# Fitting a nanobody to an acidic face of RimP

An aspartate sits on a helix of our target, with hydrophobic side chains on either side and glutamates close by. What should a binder offer such a surface? The target is the ribosome maturation factor RimP from Corynebacterium, possibly just one domain of it, and the binder is a nanobody of 126 residues.

Target: MAFPSEQTLKNFLEPLVAERGLDVEQIKTTKAGKKSQVAIRLDGDVRPNSDVLEEMSRTIGDAFDAAEEAGELNFGAGYTLEISTPGVDLPLSEPRHFRRNRGRKIKSSQGEFRIGALSDDEVNVIVVTSARDIAKVQVQRLENLVGSVVEIEFAPAPVVEQDIVELSFEAAKELEAED

Starting nanobody: QVQLQESGGGLVAAGGSLRLSCAASGNIRRIFAMGWYRQAPGKERELVASITVSGRTDYADSVKGRFTISRDNAKNTVYLAMASLKPEDTAVYYCAAQKKFLLGRPMENLADIDYWGQGTQVTVSS

The two are predicted to dock like this:
Amino acid sequence: MAFPSEQTLKNFLEPLVAERGLDVEQIKTTKAGKKSQVAIRLDGDVRPNSDVLEEMSRTIGDAFDAAEEAGELNFGAGYTLEISTPGVDLPLSEPRHFRRNRGRKIKSSQGEFRIGALSDDEVNVIVVTSARDIAKVQVQRLENLVGSVVEIEFAPAPVVEQDIVELSFEAAKELEAED
Amino acid sequence: QVQLQESGGGLVAAGGSLRLSCAASGNIRRIFAMGWYRQAPGKERELVASITVSGRTDYADSVKGRFTISRDNAKNTVYLAMASLKPEDTAVYYCAAQKKFLLGRPMENLADIDYWGQGTQVTVSS
């Protein structure tokens, strides 16, 4: 019986963590000597603090124990568990990632943008660029921004950009640059 | 072209209140901010209050706590509620609009204003 794959663990954990308003953002298993390490990155619309992560560590450990007793999973010689939130370097790939990073600047293959509102169907997103002291509003398809990484900023965003990213999708779309 | 039409000015006793209105018409798409400037006799125009498309407001120190700017987006109208008026508030009040999405503070410089109203006189008697 082989150690569970990362996808198997993700499928097992997703419904469990969803009960607490969380998503499984990444699972990494690493073999180190006799035991494997299971690192799980969790996040949600409300970012979990250390107390929530500690509680989730106990909940996940109990669920893994129960699954092993039921013959559903096999951890072999055992594992160590690490629960944390994802870092800023995790690429954005899902609508929730863009929603949770609203107002942040991203670097994409299409250029650098500040993220505004998503459309209701989550197909489109408002983005803001700035050049020569003037901000420009655009609607981008979210799929074109998949793989973007959030940039760390040391100063507050310009007021004009803050104002635009706070608008609803439809209100910001009315400000879209003419081209 | 944008037209700005002020109303609500007049004569009021010190300590009184007035409410100015500014209706915007014409090609009003993409107006980023609107606000009020005033010019007293022998003085330069100065910014009184501004409001952006998201509702962010800013006030001159001399009017903070006494004046309130607000916007009715459905009517494309900006209001200036003026309370506790003083004789030094006597001036012509101009509605102003900024279309440019500048990175600096909205409405701060006269050069940033794209459209002006005709002005409305506010006179505060002692």
């Amino acid at each position: 019986m082989a150690f569970p794959s990362e996808q198997t663990l993700k499928n097992f954990l997703e419904p469990l963590v969803a009960e607490r308003g969380l998503d499984v953002e990444q699972i990494k298993t690493t073999k180190a000597g006799k035991k494997s390490q299971v690192a799980i990155r969790l996040d949600g619309d409300v970012r979990p603090n250390s107390d929530v992560l500690e509680e989730m560590s106990r909940t996940i450990g109990d669920a893994f124990d129960a699954a092993e007793e039921a013959g559903e999973l096999n951890f072999g010689a055992g594992y160590t568990l690490e629960i944390s939130t994802p870092g800023v370097d995790l690429p954005l790939s899902e609508p929730r990632h863009f929603r949770r990073n609203r107002g942040r600047k991203i670097k994409s293959s299409q250029g650098e943008f500040r993220i505004g509102a998503l459309s209701d169907d989550e197909v489109n997103v408002i983005v803001v660029t700035s050049a020569r002291d003037i901000a420009k509003v655009q609607v981008q398809r979210l799929e074109n921004l998949v793989g973007s990484v959030v940039e760390i900023e040391f100063a507050p965003a310009p007021v004009v950009e803050q104002d635009i990213v706070e608008l609803s999708f439809e209100a910001a779309k009315e400000l879209e640059a003419e081209d | 072209q944008v037209q700005l039409q002020e109303s609500g000015g007049g004569l009021v006793a010190a300590g009184g209140s007035l409410r100015l209105s500014c209706a915007a018409s014409g090609n009003i798409r993409r107006i980023f901010a609107m606000g009020w400037y005033r010019q007293a006799p022998g003085k330069e125009r100065e910014l009184v209050a501004s409001i952006t498309v998201s509702g962010r407001t800013d006030y001159a120190d001399s009017v903070k706590g006494r004046f309130t700017i607000s916007r009715d987006n459905a009517k494309n109208t900006v209001y200036l509620a003026m309370a506790s008026l003083k004789p030094e508030d006597t001036a012509v009040y101009y509605c102003a609009a900024q279309k440019k999405f500048l990175l600096g503070r909205p409405m701060e410089n006269l050069a940033d204003i794209d459209y002006w109203g005709q002005g409305t006189q506010v006179t505060v008697s002692s």

All structures and binding effects here are model predictions, not experimental findings. Residues are numbered sequentially along each chain, without an antibody numbering scheme.

That aspartate is the target's Asp163, which the binder initially approaches with CDR1 and CDR2. CDR1 also reaches the target's Glu174 to Glu176, while CDR3 lies against a strand around Ala135. Each trial modifies the running best and is compared with it.

## The strand and the acidic tail

Does the binder need an aromatic ring beside the strand? F101L replaces Phe101, which rests against the target's Ala135, Val137 and Leu175 and forms a backbone hydrogen bond with Ala135. The variant ranks higher and becomes the running best. Leucine keeps the bond and the packing at Ala135 but gives up the other partners, and the binder's Arg29 loses a hydrogen bond to Glu174. The ring seems dispensable, though these contacts do not explain the gain.

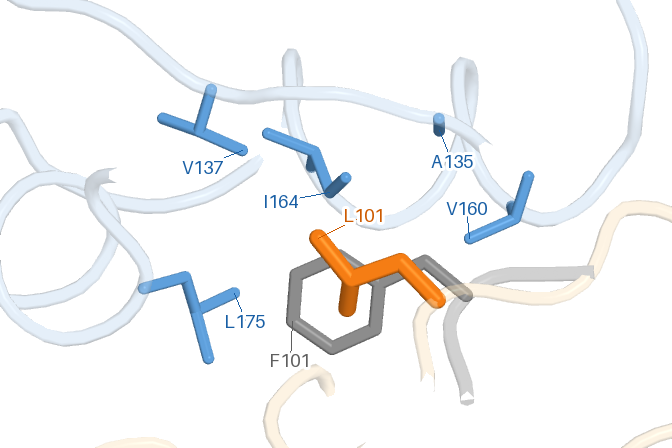
F101L near Ala135, Val137 and Leu175, with the old side chain gray, the new one orange and target residues blue. Only one of the repeated predictions is pictured each time, with dashes for its possible hydrogen bonds; the text follows the consensus of the predictions, so the two can differ.

What happens with R30G, T52V and L110E together? The binder's Arg30 touches the target's Leu175 and bonds to the Glu176 backbone, Thr52 hydrogen-bonds to Asp163, and Leu110 has no lasting contact. This design ranks higher, so all three changes carry forward. Gly30 forms a backbone hydrogen bond with Glu174, while neighboring Arg29 now lies against Glu174 and Glu178, gaining a salt bridge to the latter. Val52 only grazes Asp163, and Glu110 stays clear. Glycine's flexibility may let CDR1 settle against the acidic tail, but no single change can claim the credit.

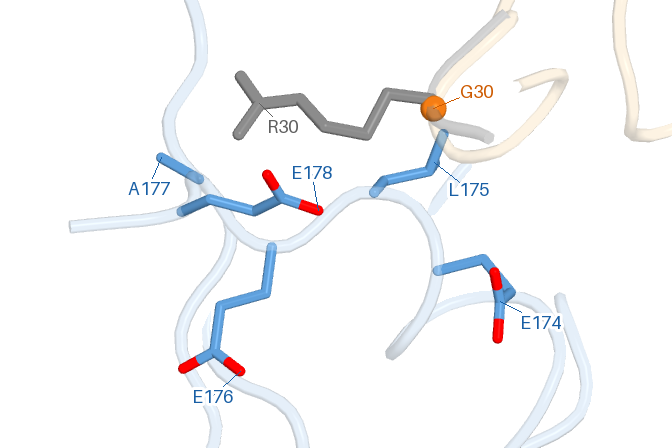
R30G beside the target's Glu174, Leu175, Glu176 and Glu178.

## The margins and CDR1

Does M107L matter, given that the binder's Met107 makes no stable contact with RimP? The ranking is about the same, and the running best stands. Leucine also stays off the target, so this looks like a neutral exchange of hydrophobic side chains.

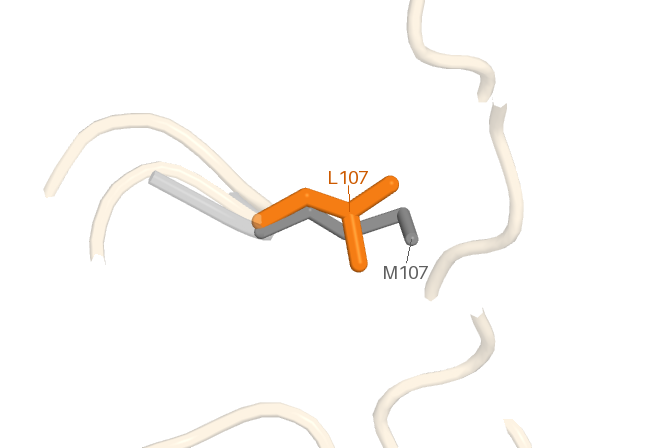
M107L, with no target residue near enough to draw.

How about G30R, V52T and M107F, which restore two original residues and add a ring? Gly30 bonds to the target's Glu174 backbone, Val52 brushes Asp163, and Met107 is out of contact. The combination ranks lower. Arg30 keeps the backbone bond and touches Leu175, Thr52 regains its bond to Asp163, and Phe107 finds no partner. However, the binder's Ser54 loses its contact with Glu166, and Leu101 shifts from Leu175, which it reaches in the running best, to Val160. Local gains may come at a cost elsewhere.

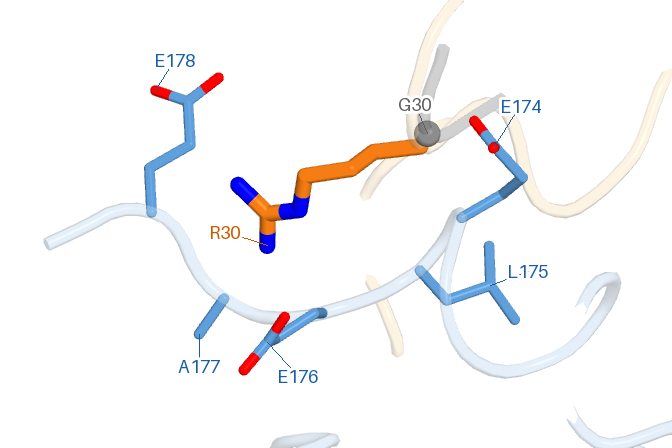
G30R alongside the target's Glu174 to Glu178.

Would D58E, lengthening a binder aspartate that has no regular partner on RimP, make a difference? The design ranks roughly level and is not kept. Glutamate preserves the charge and likewise stays out of reach.

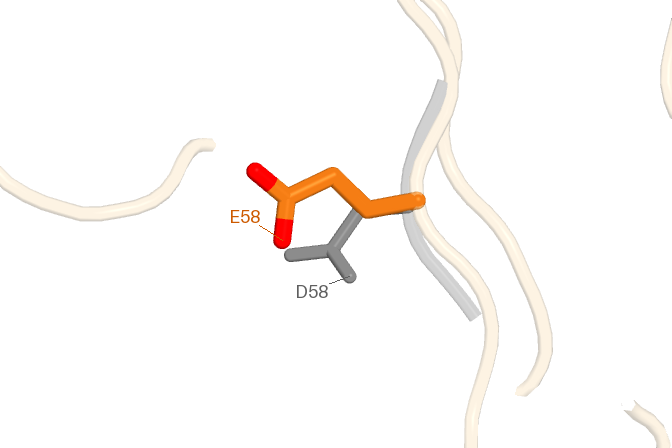
D58E, with no target residue within drawing distance.

And I28T, which puts a polar group where the binder's Ile28 makes no persistent contact? Again the ranking hardly moves, leaving the running best in place. Thr28 does not engage the target either. Arg29 loses its salt bridge to Glu174, which suggests that this particular pairing is expendable.

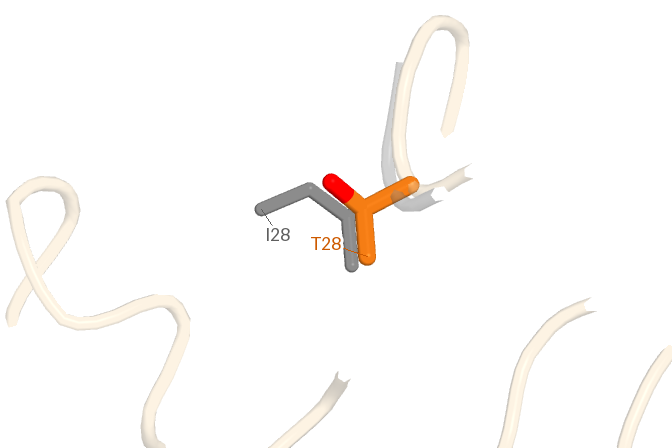
I28T, with no target residue close enough to appear.

## The CDR3 patch and the central helix

What do V53I, L103P and G104D do? The binder's Val53 meets the target's Leu167, and Gly104 skims Val160. Leu103 nestles among Ser130, Asp133, Ala135, Pro158 and Val160, with a backbone hydrogen bond to Asp133. The result ranks far lower. Ile53 adds Leu175, but Pro103 retains only packing against Asp133, and Asp104 has no partner. Proline lacks a backbone NH and restricts the loop, which could explain the lost bond. An extra negative charge near this acidic surface may also hurt.

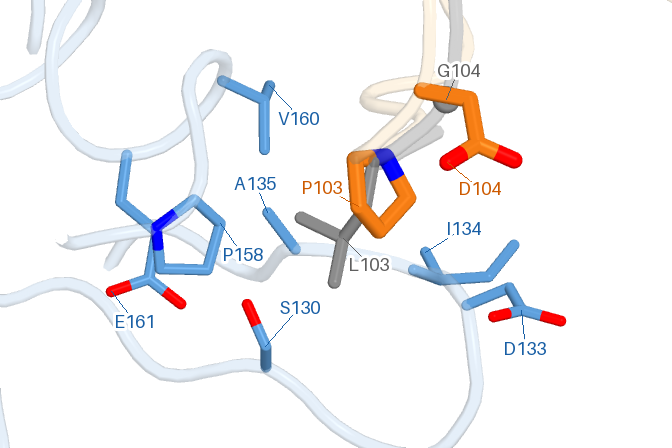
L103P and G104D near the target's Asp133, Ala135, Pro158 and Val160.

Can the binder reverse a charge with R56E? Arg56 lies against the target's Val159 and forms a salt bridge with Asp163. This change alone ranks far lower. Both interactions vanish, and Glu56 sits near the like-charged Glu166. Ser54 also loses Glu166, and Leu101 loses Leu175. Attraction has probably turned into repulsion.

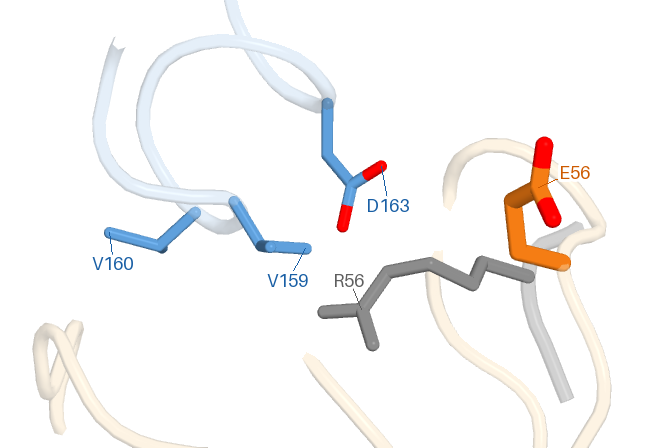
R56E facing the target's Val159, Val160 and Asp163.

Suppose all three loops change, with G30L, R56V and L101Y? Gly30 supplies the backbone bond to the target's Glu174, Arg56 engages Val159 and Asp163, and Leu101 meets Ala135 and Leu175. The design ranks far lower. No reliable binding pose is predicted, so we cannot read new contacts. Removing the positive charge while enlarging two other interface residues may be too disruptive.

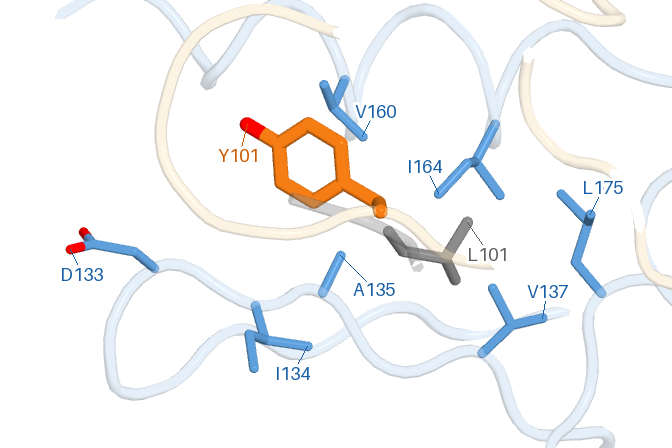
L101Y near the target's Ala135, Val137 and Leu175, with the variant laid onto the earlier design's pose.

Is there room for S54H? The binder's Ser54 fits against the target's Asp163 and Glu166, hydrogen-bonding to both. Histidine ranks lower. It keeps Glu166 but loses Asp163, suggesting that a small hydroxyl side chain bridges these carboxylates better than a ring does.

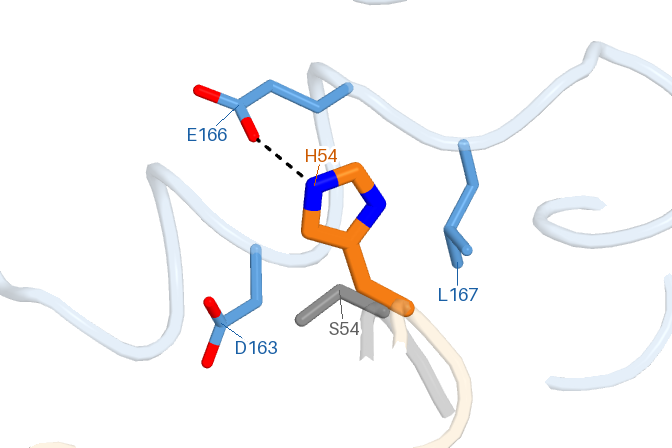
S54H beside the target's Asp163, Glu166 and Leu167.

What if CDR2 takes V53P, S54T and R56W at once? Val53 touches the target's Leu167, Ser54 links Asp163 and Glu166, and Arg56 contacts Val159 and Asp163. This variant ranks far lower. Pro53 still touches Leu167, and Thr54 bonds to Asp163 and reaches Leu167 but loses Glu166. Trp56 covers Val159 without a salt bridge. Hydrophobic contact seems a poor substitute for the charge, though the three effects cannot be separated.

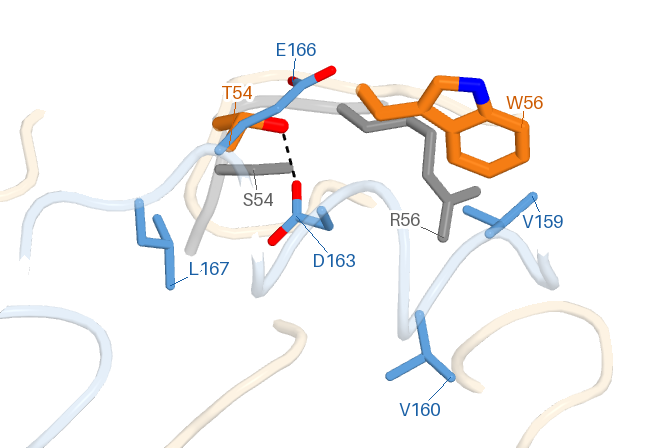
S54T and R56W along the target's Val159, Asp163, Glu166 and Leu167.

## Across the three loops

How do R56Y, L102V and L103F fare? Arg56 holds the target's Val159 and Asp163, Leu102 lightly brushes Asp133, Ile134 and Val160, and Leu103 fills the patch between Asp133 and Pro158. Together they rank far lower. Val102 remains peripheral, and Phe103 keeps the backbone bond and most of the packing, trading Ala135 for Ile134. Tyr56 loses hold of the target, and Ser54's hydrogen bonds disappear too, so CDR2 is the likelier source of trouble.

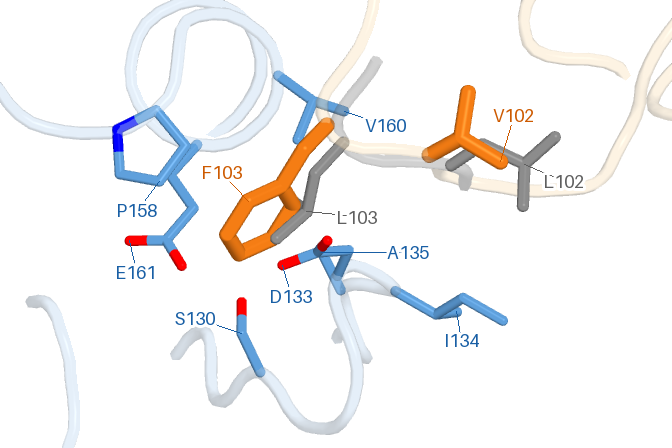
L103F and L102V near the target's Asp133, Ile134, Pro158 and Val160.

What about the chemically modest I31F, S54T and L103I? Ile31 grazes the target's Leu175, Ser54 bridges Asp163 and Glu166, and Leu103 spreads across its patch. The design ranks lower. Phe31 still only grazes Leu175, Thr54 exchanges Glu166 for Leu167, and Ile103 keeps its backbone bond but loses Ser130 and Ala135. The binder's Asn27 gains a bond to Glu174, while Gly30 loses its own and Arg29 releases Glu178. Several small losses may be adding up.

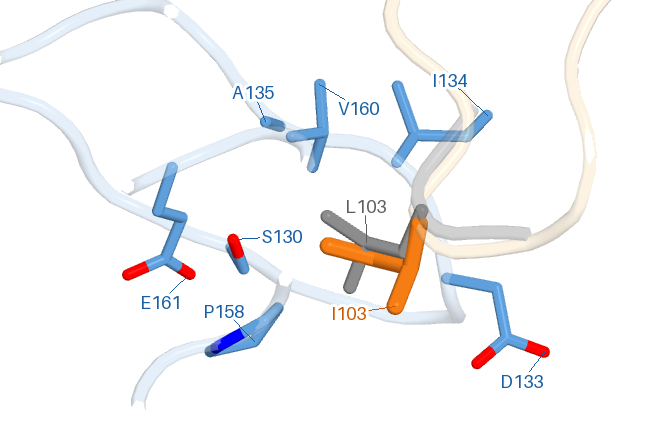
L103I among the target's Ser130, Asp133, Ala135, Pro158 and Val160.

How does this acidic target receive G30N, F32R and L102K, which add positive charge? Gly30 bonds to its Glu174 backbone, Phe32 rests against Val160, Asp163 and Leu175, and Leu102 sits at the edge. The variant ranks far lower. Arg32 touches Leu175 and bonds to its backbone but leaves the central helix. Asn30 merely brushes Glu178, Lys102 remains marginal, and Arg29 loses packing against Glu174 and Glu178. Neither new charge finds a salt bridge, so placement probably matters more than net charge.

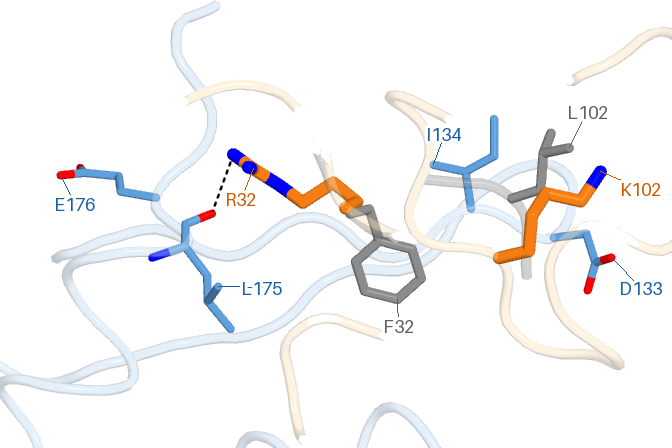
F32R and L102K near the target's Asp133, Ile134, Leu175 and Glu176, with the old binder laid onto the new pose.

Could a small polar residue do the job in R56S, where the binder's arginine contacts Val159 and pairs with Asp163? Serine ranks lower. It scarcely reaches Asp163, and once more Ser54 loses Glu166 and Leu101 loses Leu175. The drop is milder than with glutamate, consistent with losing an attraction without adding repulsion.

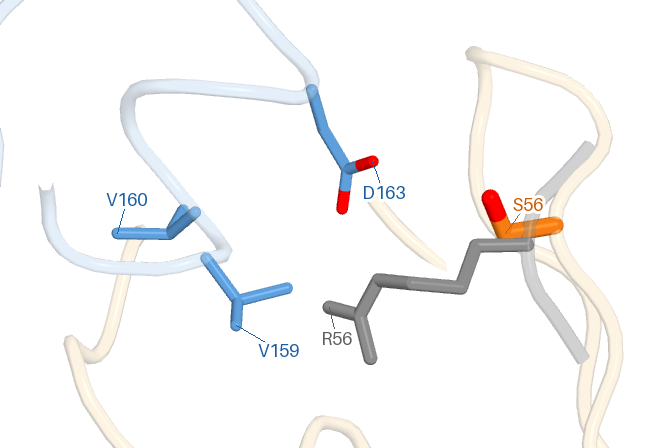
R56S opposite the target's Val159, Val160 and Asp163.

How does CDR1 respond to R29Q, I31L and F32V? Arg29 forms salt bridges with the target's Glu174 and Glu178 and bonds to the Glu176 backbone. Ile31 skims Leu175, and Phe32 spans Val160, Asp163 and Leu175. This combination ranks far lower. Gln29 keeps only packing against Glu174, Leu31 remains peripheral, and Val32 falls out of contact. Gly30's backbone bond goes as well. Losing the charge and losing the ring could both contribute.

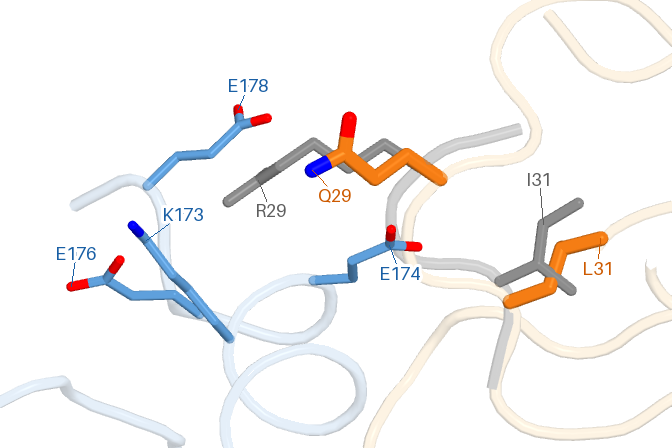
R29Q and I31L near the target's Glu174, Glu176 and Glu178.

## What this face of RimP asks for

The overall best comes from the second trial and carries R30G, T52V, F101L and L110E. It ranks far higher than the start, with a moderately confident predicted interface.

Final nanobody: QVQLQESGGGLVAAGGSLRLSCAASGNIRGIFAMGWYRQAPGKERELVASIVVSGRTDYADSVKGRFTISRDNAKNTVYLAMASLKPEDTAVYYCAAQKKLLLGRPMENEADIDYWGQGTQVTVSS

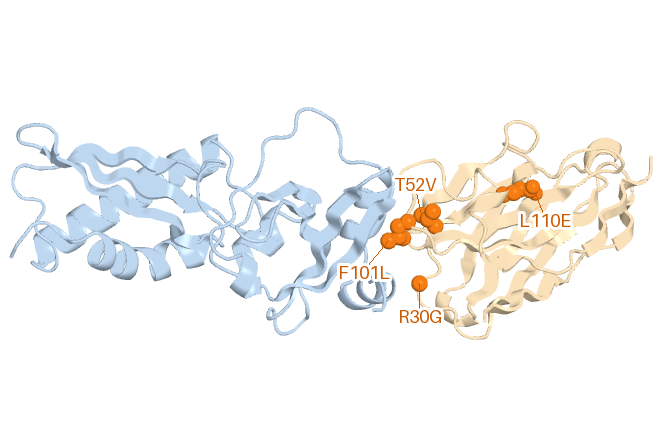
The final complex, with the target pale blue, the binder pale orange and side chains that differ from the start as orange spheres.

At the central helix, the predictions favor the binder's long, positive Arg56 against Asp163, with a small hydroxyl at position 54 bridging Asp163 and Glu166. Single changes support both preferences. Val53 adds hydrophobic contact with Leu167.

Along the strand, they favor leucine over phenylalanine at binder position 101, and retain Leu103 between Asp133 and Pro158, each with its backbone hydrogen bond. In CDR1, they favor Arg29 facing the acidic tail, a flexible Gly30, and the ring of Phe32 spanning Val160 and Leu175. The evidence for these CDR1 residues and for Leu103 comes from combined changes and is less certain.

The predictions argue against removing or reversing the charge at position 56 and against a ring at 54. More tentatively, they discourage proline at 103 and positive charges that lack an acidic partner. The substitutions tried alone at the noncontacting positions 28, 58 and 107 make little predicted difference.